The binder covers a mostly helical surface of a PRD domain-containing protein from Clostridia, where nonpolar side chains lie among charged and polar ones.

Target sequence: MDSEILERLEILHTSGQISEQDKDRTIKAINYLENKLKIKVEKEMGGMFATHLAKALSRIACNEAIEESSEEAEVAVREHPEILREAEILFEDTLGIKDVPKGEINFIAMYMNLLLNS

Starting design, a 92-residue minibinder: MKERLEKLIKEAIEKNPGNDPDSDLIDILRSLKDLYVILSSPNSSFSPLQRFLAVSPVREQIKVDPFPKEIKKKARKLLREVIREAREKRRQ

Backbone model:
Amino acid sequence: MDSEILERLEILHTSGQISEQDKDRTIKAINYLENKLKIKVEKEMGGMFATHLAKALSRIACNEAIEESSEEAEVAVREHPEILREAEILFEDTLGIKDVPKGEINFIAMYMNLLLNS
Amino acid sequence: MKERLEKLIKEAIEKNPGNDPDSDLIDILRSLKDLYVILSSPNSSFSPLQRFLAVSPVREQIKVDPFPKEIKKKARKLLREVIREAREKRRQ
Repeated sequence: MDSEILERLEILHTSGQISEQDKDRTIKAINYLENKLKIKVEKEMGGMFATHLAKALSRIACNEAIEESSEEAEVAVREHPEILREAEILFEDTLGIKDVPKGEINFIAMYMNLLLNS
Repeated sequence: MKERLEKLIKEAIEKNPGNDPDSDLIDILRSLKDLYVILSSPNSSFSPLQRFLAVSPVREQIKVDPFPKEIKKKARKLLREVIREAREKRRQ
């Protein structure tokens, strides 16, 4: 994992935006994606993904999850059901989080689409 | 533009050492810096598809994050500047 991504997560944690658990789960997610999908997560796209996943985890932990998906997010992921499925797997299987609202899943899938369509 | 955003990020971090309402500003500024790098870089670094796909997530972030309305207006203006300046950089 790129060291700048780790530095971003540390800043989010020390600024109080995310918990240590949110940080550790985000690191686990990025390592999972790199190993499973045989990709190298670059610092720019990886930084955007890491930031948004960590903040999504914080919202979920605080019962502040984004419930409904925007039309823009739905359109962005509609033609990529494999990416939507990977986002679902990431939350449920890799991170062990059930019942994640569609708004959060689609939001993360937009960033996964960016990472995976290189 | 990248150096401007890095300075703004550093200043925002220094002003916000704890948990407060300005912490989401740091996130937006970092996303805008990443977007600038993606949009201004050559095709050997990022594909045209990646550049096309990168704008929508940042625009959505500005929409959904819990910002005061004035901060959202500034973020949208800065997004337009980032896109414009990145296009100019690529033409050089």

All structures and effects on binding described here are computational predictions, not measurements. Each step mutates the binder and compares the result with the baseline, the best design up to that point.

## Step 1: Val37→Gly

Variant Val37→Gly shows a predicted loss in affinity and is dropped. The mutation removes a branched side chain from binder helix 2. Neither design can be placed reliably on the target, so contacts offer no explanation.

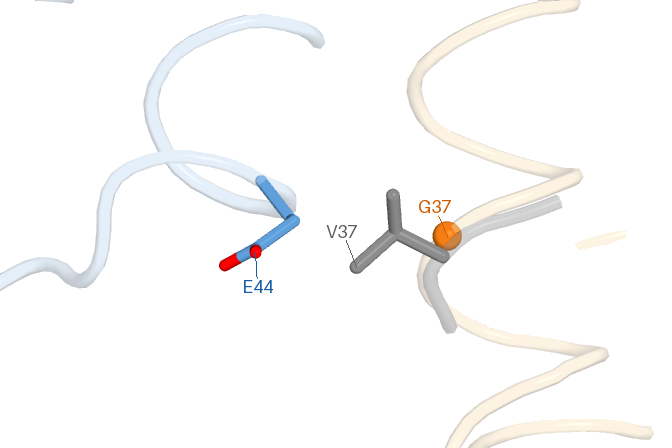
Val37→Gly near target Glu44, with the old side chain gray, the new one orange and target residues blue. In every panel, a dashed line is a polar contact in that particular model; the discussion ignores those that don't recur across predictions.

## Step 2: Pro57→Leu/Glu60→Lys/Val64→Gly

The Pro57→Leu/Glu60→Lys/Val64→Gly variant's engagement with the target is predicted to fade. All three mutations lie in helix 3, but the binding mode remains uncertain and the cause unknown. The starting design stays the baseline.

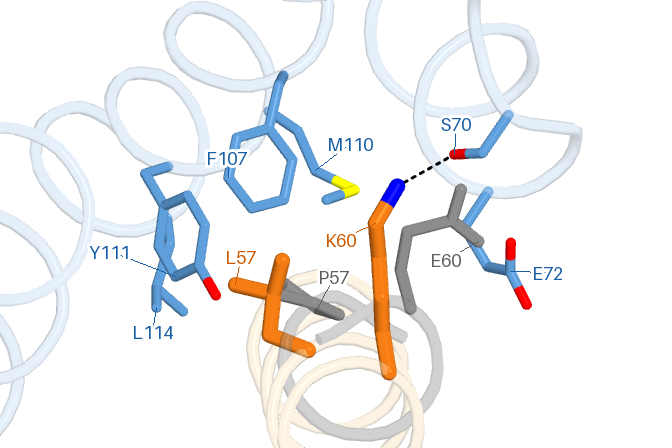
Pro57→Leu and Glu60→Lys with target Glu72, Phe107, Met110 and Tyr111.

## Step 3: Ser23→Asn/Arg30→Phe/Val37→Gly

Ser23→Asn/Arg30→Phe/Val37→Gly is predicted to make a far tighter binder and becomes the baseline. Helix 2, which carries all three, now has a defined place on the target. Phe30 rests against target Arg8, Ile11 and Leu12, while Asn23 has no stable partner and Gly37 only grazes target Glu44.

An aromatic ring plausibly suits this partly nonpolar patch better than a positive charge beside the target's arginine. The step cannot apportion credit, although Val37→Gly alone is unfavorable in step 1.

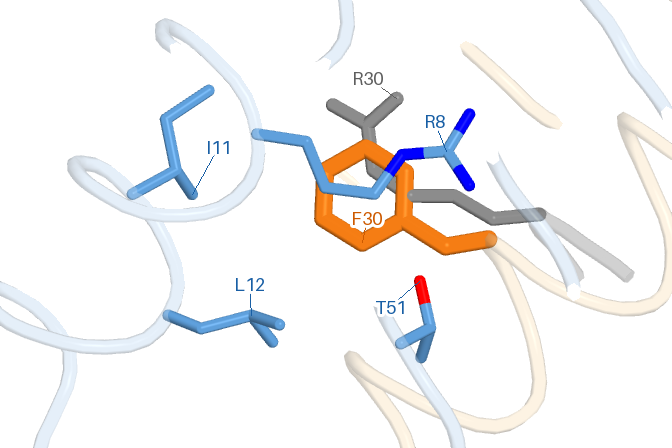
Arg30→Phe with target Arg8, Ile11, Leu12 and Thr51.

## Step 4: Val64→Gly

Applied to the baseline, Val64→Gly disfavors modelled binding. Valine in helix 3 lies against target Ile66 and Phe107, whereas glycine holds no contact. Binder Glu60 also loses its hydrogen bond to target Ser70. New contacts elsewhere apparently fail to compensate, and Val64 stays.

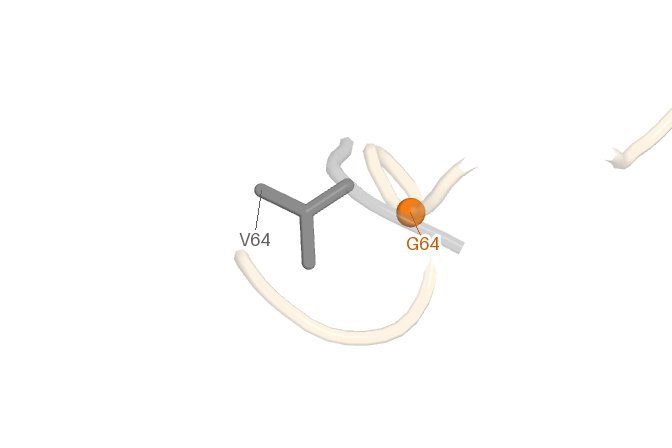
Val64→Gly, with the old binder overlaid on the new pose and no target residue near enough to draw.

## Step 5: Asp34→His

Benchmarked against the baseline, Asp34→His ranks far lower for predicted binding and is discarded. Asp34, in helix 2, forms a salt bridge with target Arg8 and a hydrogen bond to the backbone of target Met48. Histidine gives up both and bonds to target Glu44 instead, suggesting that the site needs a compact, negatively charged acceptor.

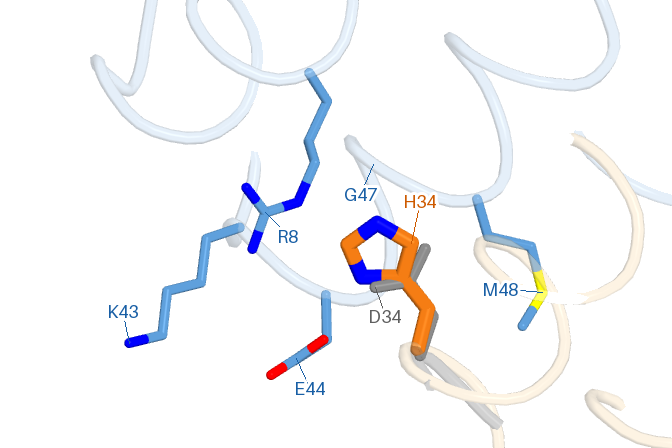
Asp34→His with target Arg8, Glu44, Gly47 and Met48.

## Step 6: Phe30→Met

Variant Phe30→Met shows a large loss in computed affinity. Methionine still meets target Arg8 and Ile11 but misses Leu12, and binder Asp34 loses contact with target Gly47. A broad, rigid ring probably covers this patch better than a flexible chain. Phe30 is retained.

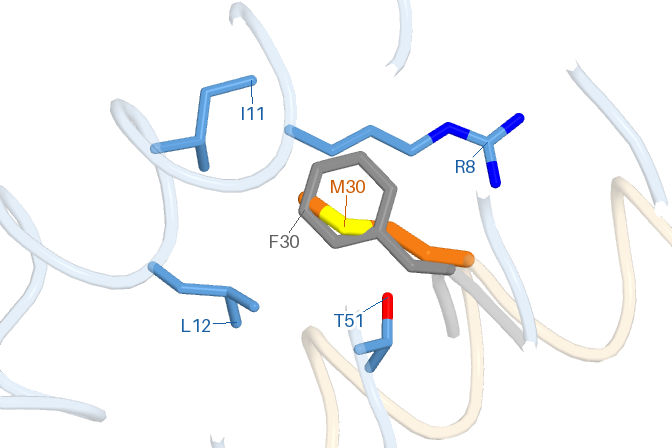
Phe30→Met with target Arg8, Ile11, Leu12 and Thr51.

## Step 7: Asp65→Glu

The Asp65→Glu variant's engagement is expected to remain about steady. Either acid at this loop position forms a salt bridge with target Arg59, and the extra packing from glutamate seems to add little. The baseline keeps Asp65.

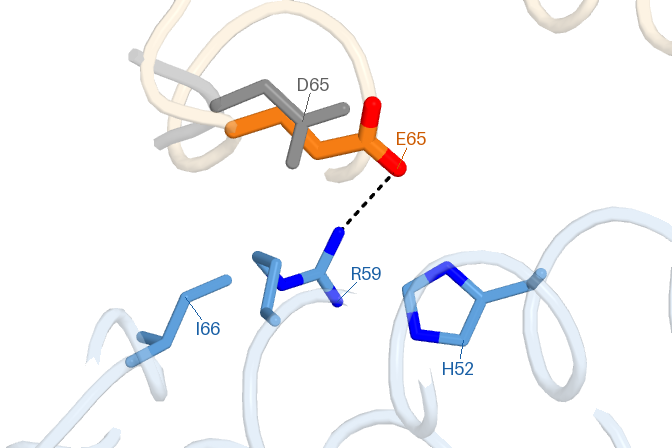
Asp65→Glu with target His52, Arg59 and Ile66.

## Step 8: Ser56→Arg

Ser56→Arg yields a tighter binder in the prediction and is carried forward. Serine in helix 3 scarcely reaches target Glu72. Arginine forms a salt bridge with it and lies along target Ala76 and Met110, while binder Leu53 gains contact with target Leu114. Charge pairing and packing together probably outweigh the lost bridge between binder Asp65 and target Arg59.

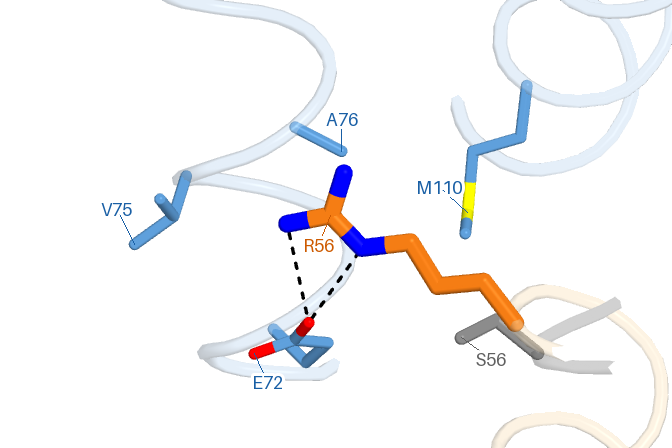
Ser56→Arg with target Glu72, Val75, Ala76 and Met110.

## Step 9: Ile26→His/Gly37→Gln/Arg56→Ile

Ile26→His/Gly37→Gln/Arg56→Ile strongly disfavors predicted binding and is not kept. In helix 2, position 26 trades packing against target Gln17 for glancing contacts, while Gln37 settles against target Glu44. Ile56 cannot form the bridge to target Glu72 and only brushes target Met110. That loss is a plausible contributor, though it is not isolated here.

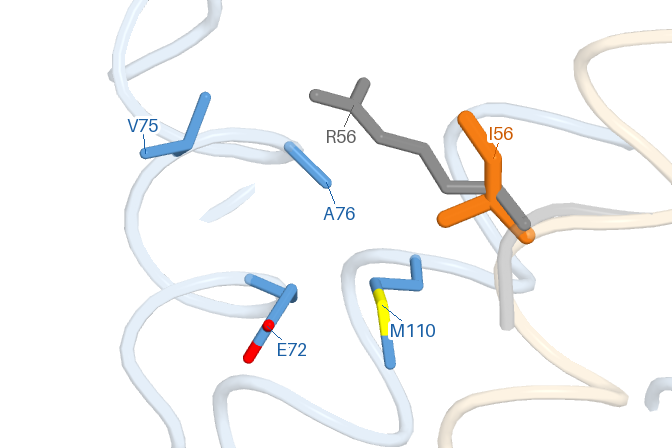
Arg56→Ile with target Glu72, Val75, Ala76 and Met110.

## Step 10: Asn19→Asp/Pro57→Leu/Glu60→Lys

Asn19→Asp/Pro57→Leu/Glu60→Lys ranks far below the baseline for computed binding and is set aside. Loop residue 19 loses its hydrogen bonds to target Lys55 and the Gln17 backbone. Position 60 loses its bond to target Ser70 and its packing against target Glu72 and Phe107. Lysine forms no salt bridge with target Glu72, despite the now opposite charges. Leu57 adds contact with target Leu114, but the individual effects cannot be separated.

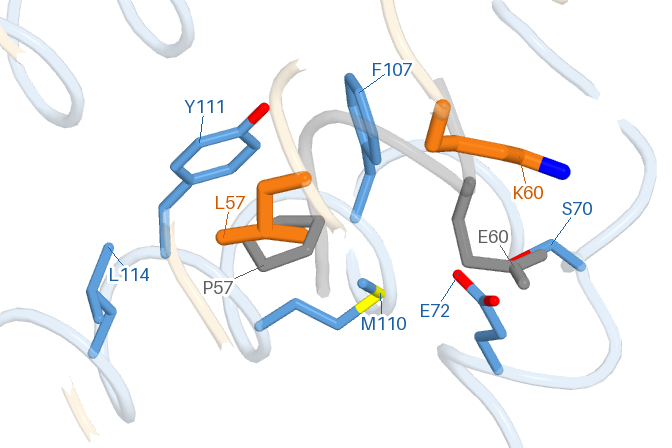
Pro57→Leu and Glu60→Lys with target Ser70, Glu72, Phe107, Met110, Tyr111 and Leu114.

## Step 11: Gln61→Val

Variant Gln61→Val shows a modelled loss in affinity. Valine preserves this helix 3 position's packing against target His52 and Phe107 but cannot hydrogen-bond to the histidine. Binder Val64 also slips off target Phe107. The longer polar side chain appears to fit better, so Gln61 stays.

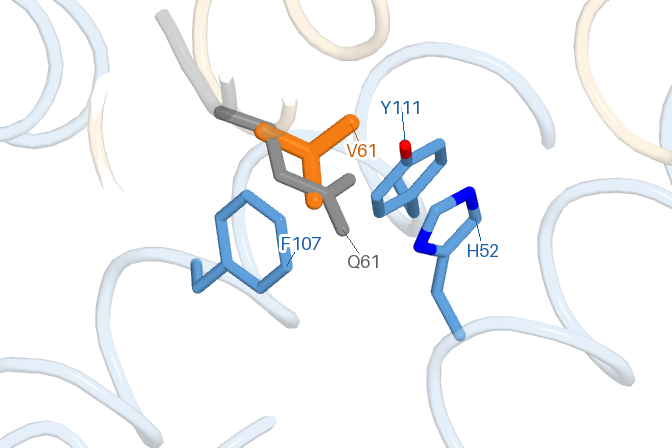
Gln61→Val with target His52, Phe107 and Tyr111.

## Step 12: Phe46→Leu

The Phe46→Leu variant's engagement is predicted to weaken, leaving the baseline unchanged. This loop residue keeps its contact with target Met45 and adds target Ser118, so local contacts do not explain the result. Losses elsewhere may matter, including the salt bridge from binder Asp24 to target Lys55.

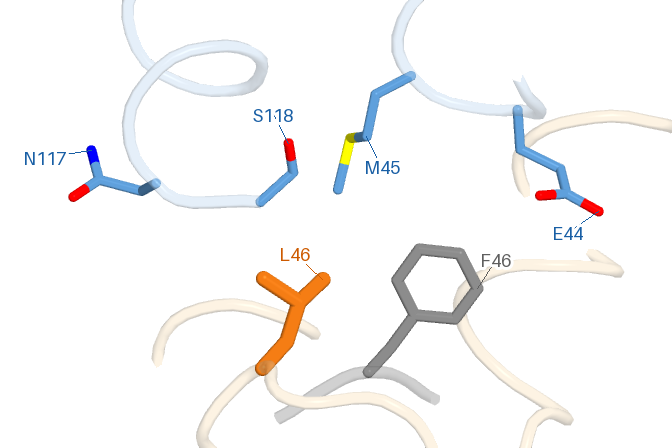
Phe46→Leu with target Glu44, Met45, Asn117 and Ser118.

## Step 13: Phe46→Thr/Val58→Asn/Val64→Ile

Phe46→Thr/Val58→Asn/Val64→Ile is expected to make a far looser binder and is dropped. In the baseline, Phe46 meets target Met45, Val58 skims target Met48 and Tyr111, and Val64 meets target Phe107. The variant no longer docks reliably. Two polar replacements facing nonpolar surface could be responsible, but no dependable contacts confirm this.

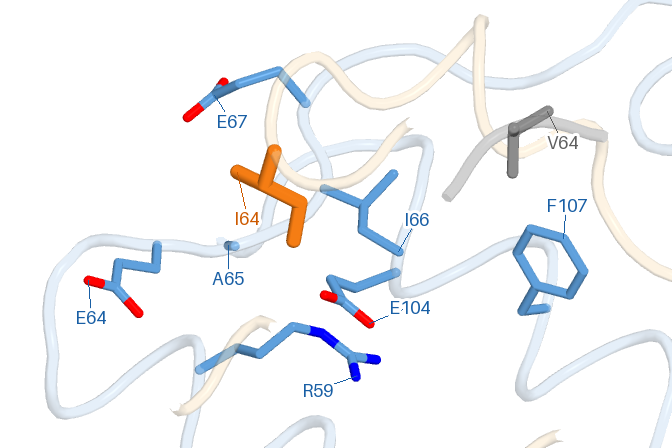
Val64→Ile, overlaid on the earlier design's pose, with target residues including Arg59, Ile66 and Phe107.

## Step 14: Pro57→Arg

Applied to the baseline, Pro57→Arg strongly disfavors computed binding. Proline sits against target Met110 and Tyr111. Arginine gains a salt bridge with target Glu72 but leaves the tyrosine, and binder Leu53 and Ala54 both lose target Leu114. Its bulk may keep helix 3 from seating closely. Pro57 remains.

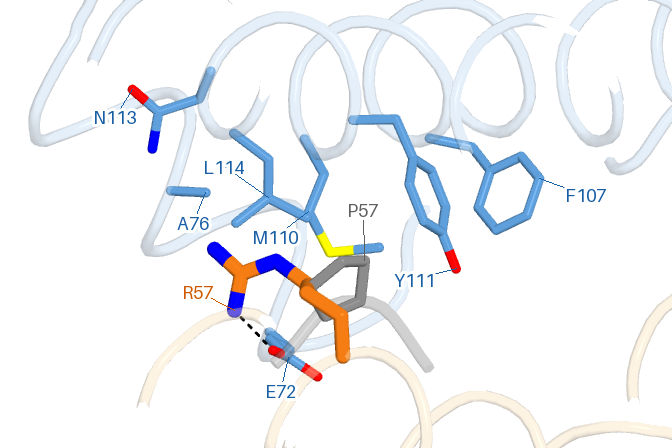
Pro57→Arg with target Glu72, Met110, Tyr111 and Leu114.

## Step 15: Asp24→Ala/Ala54→Leu/Arg56→Lys

Asp24→Ala/Ala54→Leu/Arg56→Lys ranks lower for predicted binding and is not adopted. The binder shifts on the target. In helix 2, Asp27 takes over the salt bridge that Asp24 makes with target Lys55. Position 54 moves from target Met48 to Met45, and Lys56 only grazes target Glu72. Positive charge alone may not replace arginine, although the other mutations and the shift cloud that inference.

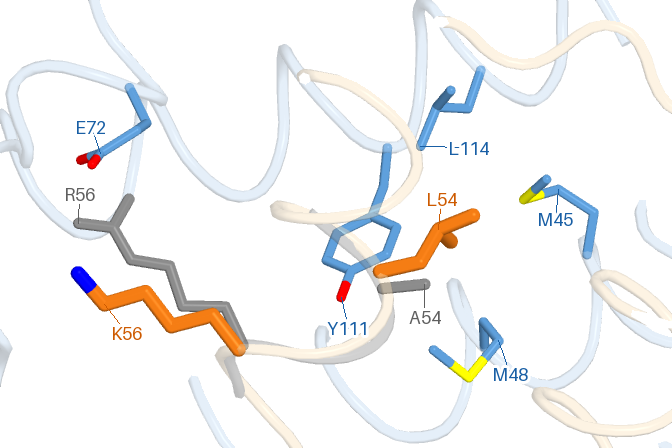
Ala54→Leu and Arg56→Lys, with the old binder overlaid on the new pose, near target Met45, Met48, Glu72 and Leu114.

## Step 16: Val58→Leu

Variant Val58→Leu shows a predicted gain in affinity and becomes the baseline. Valine makes only marginal contact with target Met48 and Tyr111, whereas leucine packs against the methionine. Its extra reach from helix 3 probably closes a nonpolar gap. Binder Ile13 also regains contact with target Ile11.

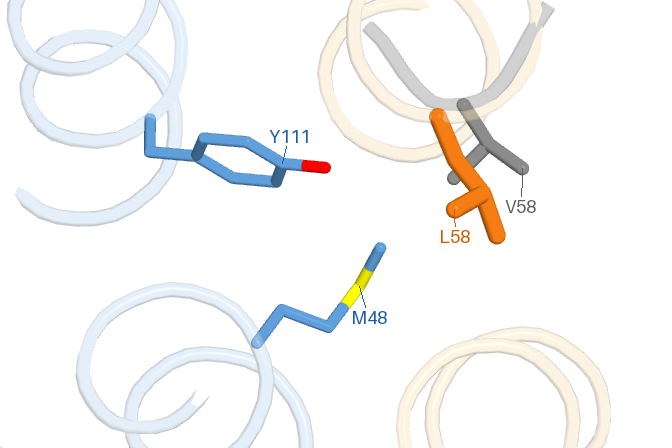
Val58→Leu with target Met48 and Tyr111.

## Step 17: Leu79→Gln

The Leu79→Gln variant's engagement is predicted to fade, and Leu79 is kept. Neither side chain at this helix 4 position holds a target contact, so the interface does not explain the result. A polar residue here might disturb the binder's own packing.

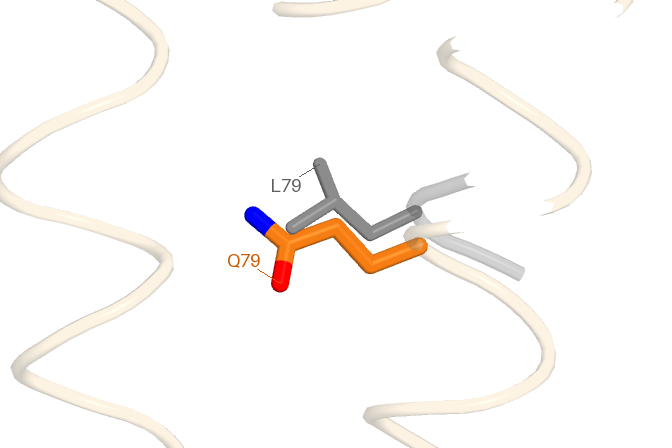
Leu79→Gln, with no target residue near enough to draw.

## The resulting design

The best design overall is that of step 16, which carries Ser23→Asn/Arg30→Phe/Val37→Gly/Ser56→Arg/Val58→Leu. It ranks far above the start for predicted binding, and its interface is modelled with confidence.

Final sequence: MKERLEKLIKEAIEKNPGNDPDNDLIDILFSLKDLYGILSSPNSSFSPLQRFLAVRPLREQIKVDPFPKEIKKKARKLLREVIREAREKRRQ

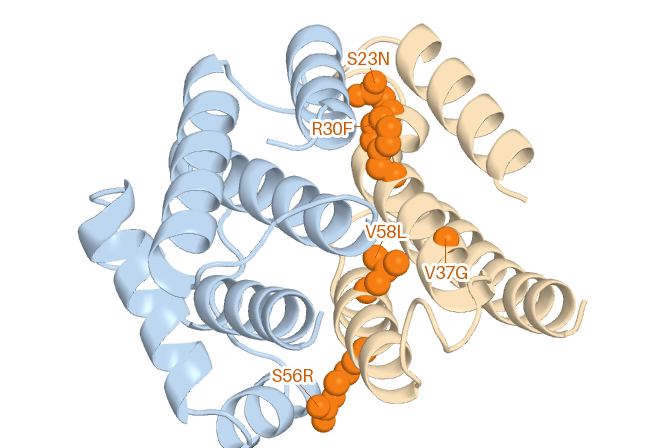
The final complex, with the target pale blue, the binder pale orange and side chains that differ from the start as orange spheres.

On binder helix 2, the predictions favor an aromatic ring at position 30, against target Arg8, Ile11 and Leu12, and a short acid at 34, paired with target Arg8. In the following loop, they prefer phenylalanine to leucine at 46, beside target Met45.

On helix 3, they favor arginine at 56, which in the final model bridges target Glu72 and Glu79. They also favor compact proline at 57 against target Met110 and Tyr111, leucine at 58 reaching target Met48, a hydrogen-bonding glutamine at 61 for target His52, and a nonpolar side chain such as valine at 64 against target Phe107. Support for Asn19, Ile26 and Glu60 in the binder is weaker, since they change only in combinations.

The predictions argue against a flexible chain at 30, histidine at 34, arginine at 57, valine at 61 and glycine at 64. They also caution against buying a salt bridge at the cost of close packing, and against making binder Leu79 polar, even though it has no lasting contact with the target.